Q: A tryptophan sits in a loop near the start of the target, an OB-fold domain-containing protein from Pseudonocardia. How does this minibinder meet it?

Target: MSATTAPDSGPWLPDITWPILEAFWAAAREGRLVFPRCTACGRYQWYPQAMCPACRAMAFEWDEVRREGYVFSHTTLRRSFVPGEDGEQARHIVLVKFVHVPGVTLVTNVRGDMAPRVDLRARIAFDQVAPGVSLPVSELFED

Starting binder: QRFDPQDFLDALASASPEEIPANAEILISYIRMYSPRLSRAEIRRIVREAFREAFRQDPDRAALMDAVDDALDELLR

In silico complex, binder last:
Amino acid sequence: MSATTAPDSGPWLPDITWPILEAFWAAAREGRLVFPRCTACGRYQWYPQAMCPACRAMAFEWDEVRREGYVFSHTTLRRSFVPGEDGEQARHIVLVKFVHVPGVTLVTNVRGDMAPRVDLRARIAFDQVAPGVSLPVSELFED
Amino acid sequence: QRFDPQDFLDALASASPEEIPANAEILISYIRMYSPRLSRAEIRRIVREAFREAFRQDPDRAALMDAVDDALDELLR
């Protein structure tokens, strides 16, 4: 984990090369939120595996879902000074659950400066952080 | 930039014992999102090490790490 070859002050970049997640990242590039559902038992599975842990079926379909959820949990990271950066910045991180997608918990950064609170509403959007990499982020709002 | 659990150290160190399960779940979720090929055992090791480092100078470290291990047992079943 500490064996980086060069400093990088940009956002953390996910490994998007794992084929089981191809549908997720492809949809994210189009601003669409998708989650895998076992076609045998109907359970959504996040994080995906090749075999459904509930019924052992190996067939999944990726459903586009509504991008509105709620904050289940949160934390705040405060960056230490990095050469060339001005001052300390806070990064809010949330776990988001979705009423209509049981069993899924999605982790995102928070877009903007609204402080997270449990049960606050979250709309999932996507930020392009590198060529071909659109990260889910949450915009927080009150009802 | 690759995800580095050490970026979480200040948040982990300031957590009360009741916040350990929530912080562990967030860190696990981040690792799965950013490094999806890691096994449960590897995730457990990485998360445990991050908490151990965060609590390295806490006089209650032994009890805090017991709470960490309990949380990891639950979250990574």

A: Binder F3, F8, Y30 and Y34 gather around that residue, target W12. The binder's second helix also lies across the target's strands and reaches its Y47. All structures and binding effects here are computed, so however believable, they remain predictions.

Q: What does the substitution E25I do in the binder's second helix?

A: Predicted affinity decreases. Isoleucine touches target L95 just as glutamate does, while binder Y34 and R37 lose hydrogen bonds to the target's backbone. The local contact does not explain the drop.

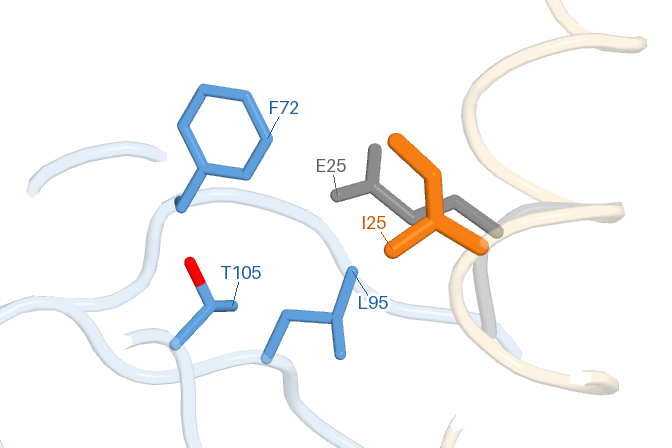
Binder E25I beside target F72, L95 and T105, with the old side chain gray, the new one orange and target residues blue. Each close-up shows one of several predicted models, with close polar atoms joined by dashes; some don't hold up in repeat predictions, and the text doesn't count them.

Q: And Q1N, at the binder's tip?

A: Predicted binding is unchanged. The shorter amide gives up target D8 but keeps the contact with W12 and the hydrogen bonds to the backbone of G10 and L13. The starting design remains the parent sequence.

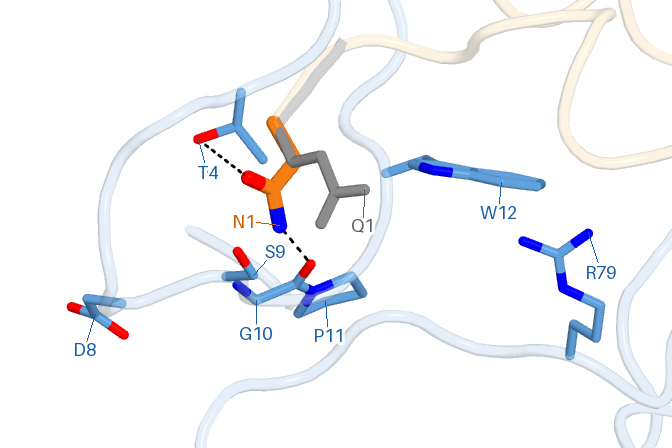
Binder Q1N near target D8, G10 and W12.

Q: What about F8Y, in the first helix?

A: It is expected to hurt badly. Phenylalanine nestles among target W12, L77 and I93, whereas tyrosine retains only I93. Binder Y30 also loses W12. The added hydroxyl probably fits poorly in this greasy patch, where it would shed water without finding a partner.

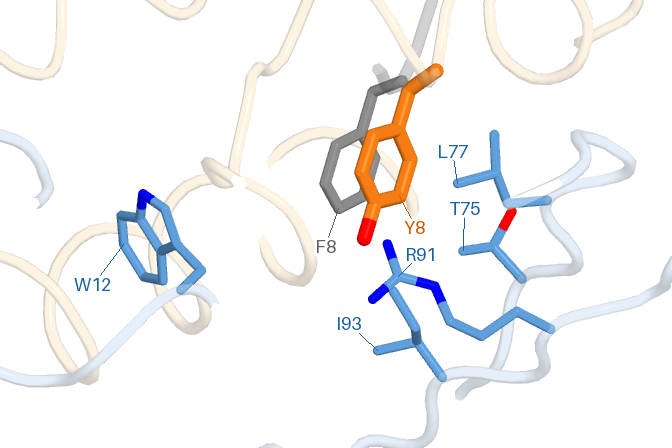
Binder F8Y with target W12, L77 and I93.

Q: How does S29H fare, in the second helix?

A: Predicted affinity increases, and this candidate becomes the parent sequence. Serine touches only target V107. Histidine extends to Y47, L95 and T105 as well, and hydrogen-bonds to Y47 as the binder shifts position. A ring with polar nitrogens seems to suit a spot offering both nonpolar surface and a hydrogen-bond partner.

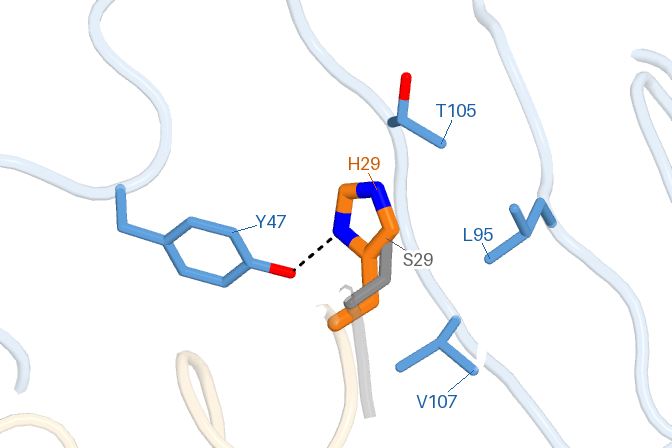
Binder S29H with target Y47, L95, T105 and V107.

Q: With H29 in place, what does Y34L do?

A: Predicted binding is greatly reduced. Tyrosine rests against target W12, L13 and P14. Leucine keeps the backbone hydrogen bond to target D15 but loses L13, and the binder moves. A broad ring likely covers this loop better than a branched side chain.

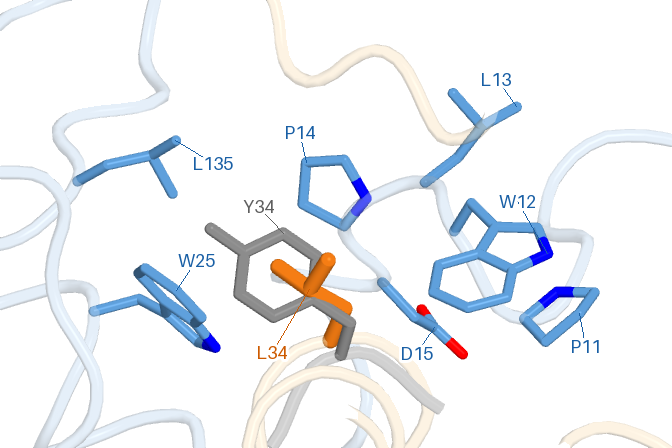
Binder Y34L beside target W12, L13, P14 and D15.

Q: What happens with H29M?

A: Predicted affinity decreases. Methionine still touches target Y47, L95 and V107, but loses T105 and this position's hydrogen bonding to Y47. That suggests histidine contributes through polarity as well as bulk, so it stays.

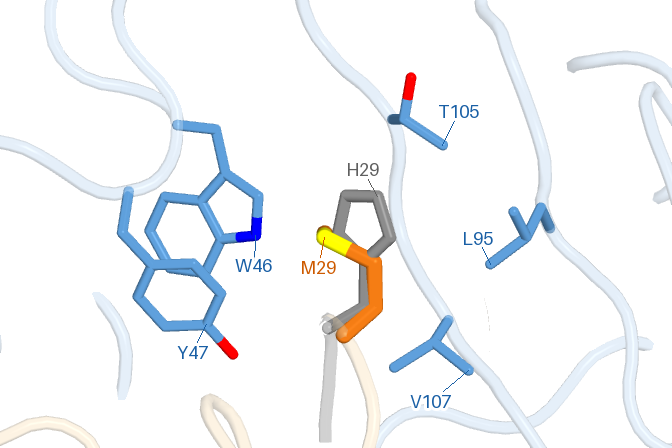
Binder H29M with target Y47, L95, T105 and V107.

Q: And E25I, this time alongside H29?

A: Predicted binding holds level. Glutamate lies against target L95, which isoleucine only grazes in a shifted pose. The same substitution can evidently cost less in another background, but the extra hydrophobicity is favored in neither.

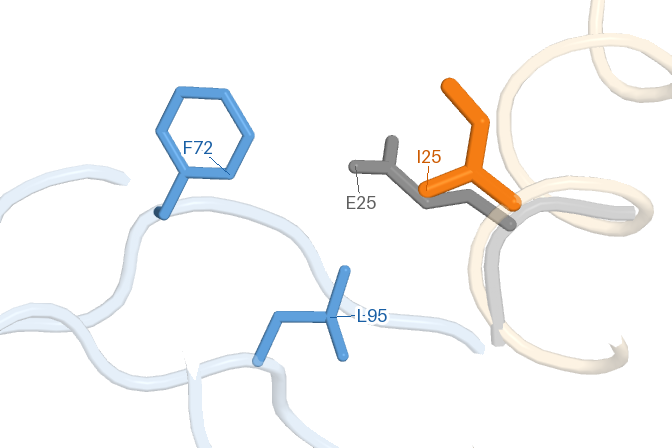
Binder E25I near target F72 and L95.

Q: What about L12F, in the loop after the binder's first helix?

A: Predicted affinity stays about the same. Leucine touches target L77, while phenylalanine finds no lasting partner as the binder resettles. That leucine contact appears dispensable.

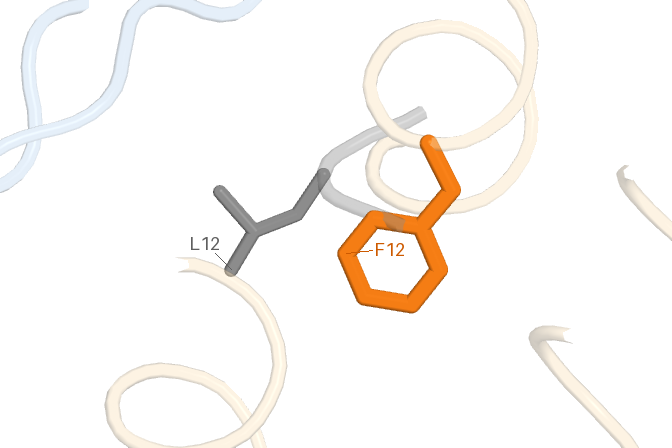
Binder L12F, with the old binder laid onto the new pose and no target residue close enough to draw.

Q: Does A41D, in the third helix, change anything?

A: Predicted binding is unchanged. Neither alanine nor aspartate makes steady contact with the target, so the new charge presumably has little to act on.

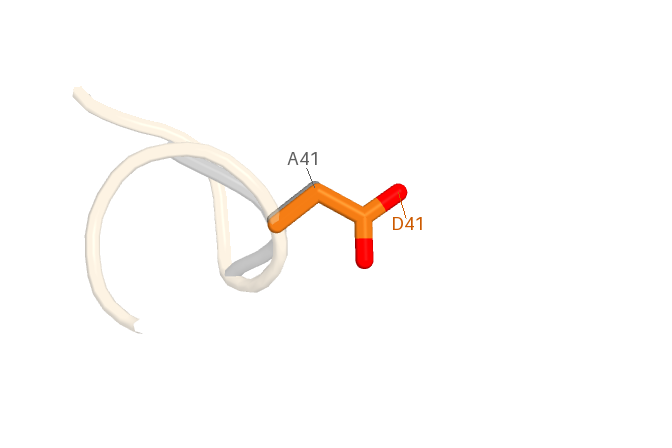
Binder A41D, with no target residue near enough to show.

Q: What does Q1G do?

A: It is expected to make little difference. In this parent sequence, binder Q1 has no stable hold on the target, and glycine has none either.

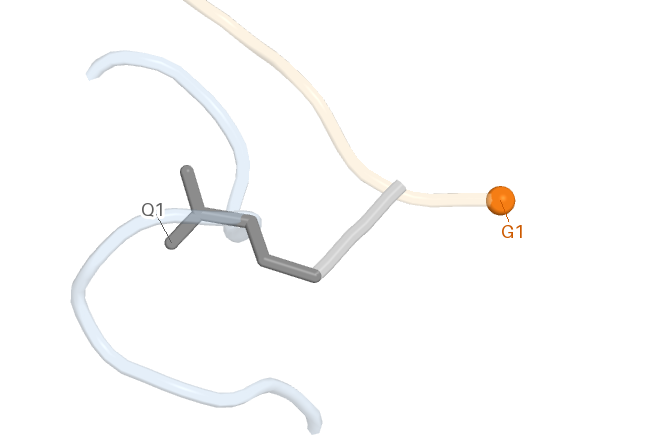
Binder Q1G, with the old binder overlaid on the new pose and no target residue in drawing range.

Q: How does Y34K fare?

A: Predicted binding is reduced. Like leucine, lysine keeps target W12, P14 and the backbone bond to D15, but loses L13 as the pose changes. Both results point to a preference for tyrosine's flat ring.

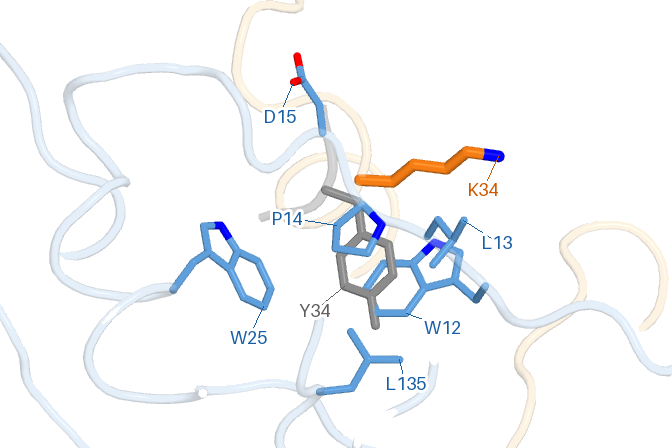
Binder Y34K beside target W12, L13, P14 and D15.

Q: And A11P, at the end of the first helix?

A: Predicted affinity is essentially unmoved. Alanine touches target F81, and proline touches L77 instead. The shifted pose also brings binder D10 near the like charge of target E88, so gains and losses may cancel.

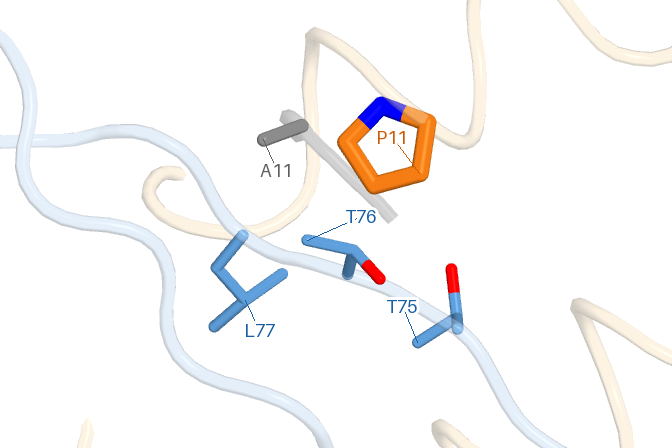
Binder A11P near target T75, T76 and L77, with the old binder laid onto the new pose.

Q: What comes of M33F, in the second helix?

A: Predicted binding is unchanged. Methionine already fills a hydrophobic pocket lined by target F24, W25, W46, Y47, L106 and P136. Phenylalanine adds V107 and L135, so the pocket seems to accept either side chain, with no reward for the wider contact.

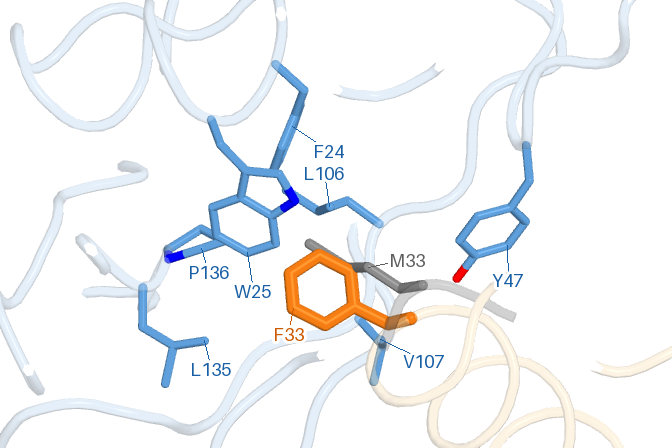
Binder M33F among target F24, W25, Y47, L106, V107, L135 and P136.

Q: What about F3W, near the binder's tip?

A: It is expected neither to help nor to hurt. Phenylalanine lies against target G10, P11 and W12, while tryptophan meets R91 instead. Aromatic rings often pair well with arginine, which may offset the loss.

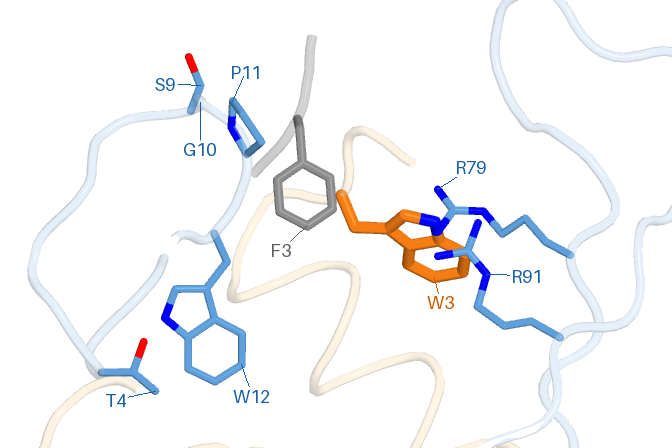
Binder F3W with target G10, P11, W12 and R91.

Q: How does A11I compare with the parent sequence?

A: Predicted affinity is about equal. Isoleucine exchanges alanine's contact with target F81 for T75 and L77 as the binder shifts. As with proline, one nonpolar contact appears to stand in for another.

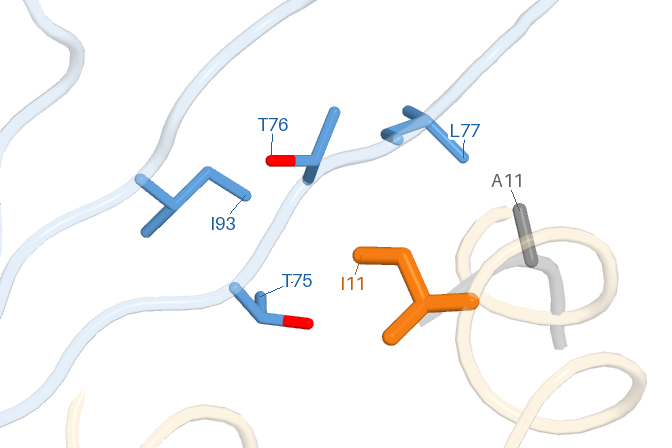
Binder A11I near target T75, L77 and I93, with the old binder overlaid on the new pose.

Q: And L9V, in the first helix?

A: Predicted binding stays level. The shorter valine loses leucine's contact with target W12, while binder Q1 picks one up. So far, S29H is the only substitution carried forward.

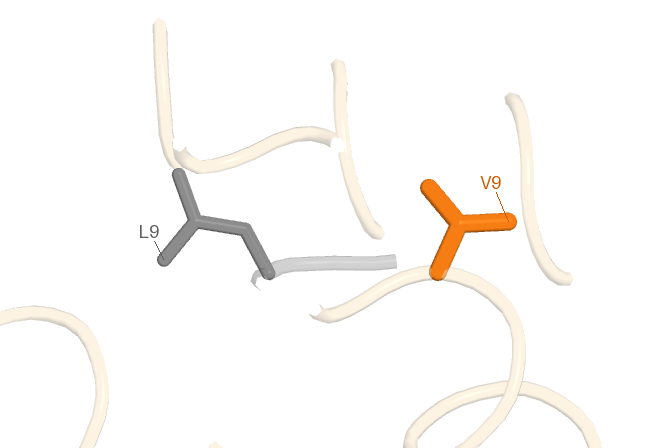
Binder L9V, with the old binder laid onto the new pose and no target residue close enough to show.

Q: What does D7A do in the same helix?

A: Predicted binding is improved, making this candidate the new parent sequence. Aspartate has no steady partner in the previous parent, whereas alanine rests against target F81. The binder shifts, and its A11 gains contact with target R79 and a backbone hydrogen bond to R78. Replacing a charge with a small, helix-favoring side chain plausibly lets the helix settle against this loop.

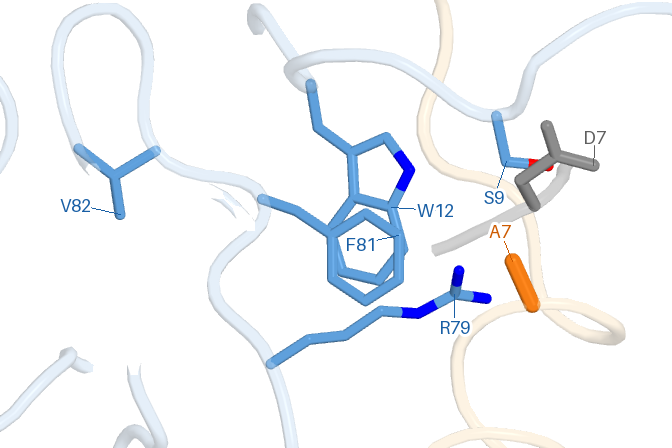
Binder D7A with target W12, R79 and F81.

Q: With A7 and H29 in place, how does R32Y fare?

A: Predicted affinity is unchanged. Arginine and tyrosine both lean on target Y47, suggesting that either flat group serves. Arginine stays.

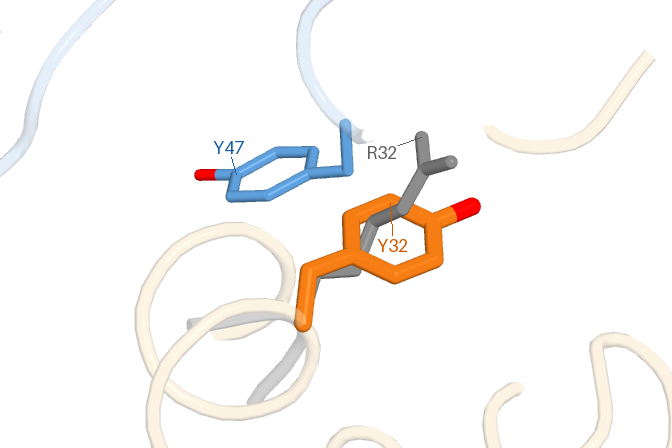
Binder R32Y beside target Y47.

Q: And D4E, just before the first helix?

A: It is expected to hurt. Aspartate sits against target W12, which glutamate hardly reaches. Binder A7 and A11 both lose target F81, and A11 loses R79 too. The charge is the same, so length is the likely cause, perhaps because aspartate is better at capping the start of a helix.

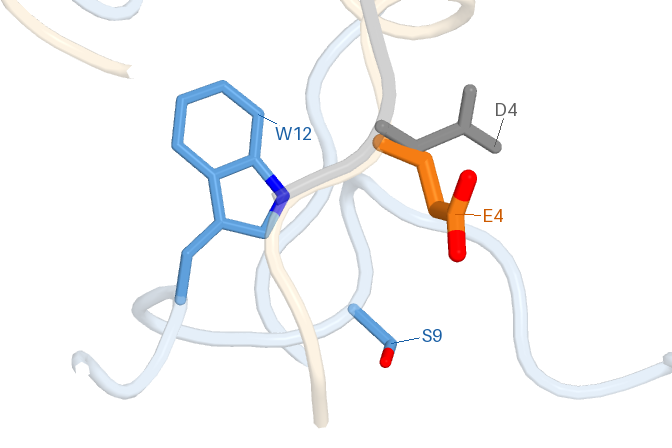
Binder D4E near target S9 and W12.

Q: Which candidate is best overall?

A: The one carrying S29H and D7A. Its predicted binding is greatly improved over the starting design, and its interface is modelled with confidence.

Final binder: QRFDPQAFLDALASASPEEIPANAEILIHYIRMYSPRLSRAEIRRIVREAFREAFRQDPDRAALMDAVDDALDELLR

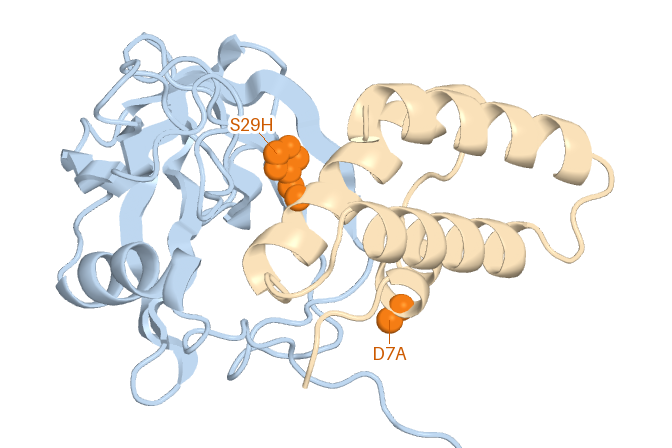
The final complex, with the target pale blue, the binder pale orange and the side chains that differ from the start as orange spheres.

Q: What, then, does this target want from a binder?

A: The predictions favor rings around target W12: phenylalanine at binder position 8 and tyrosine at 34. They favor histidine at 29, which both packs and hydrogen-bonds with target Y47, and a large hydrophobic residue at 33, methionine or phenylalanine, for the pocket at target F24 and W25. Near the start of the first helix, they prefer the short aspartate at 4, and alanine at 7 facing target F81.

Binder I26 and Y30 cover the target's strands, N23 hydrogen-bonds to target T75, and R37 forms a salt bridge with target D15, though no candidate varies them. Binder positions 1, 3, 9, 11, 12, 32 and 41 tolerate the substitutions tried, without predicted gain.

The predictions argue against adding a hydroxyl at 8, replacing the ring at 34 with leucine or lysine, giving up hydrogen bonding at 29, or lengthening the acid at 4. Isoleucine at 25 is neutral at best, and a side chain that merely touches more of the target is not necessarily predicted to bind better.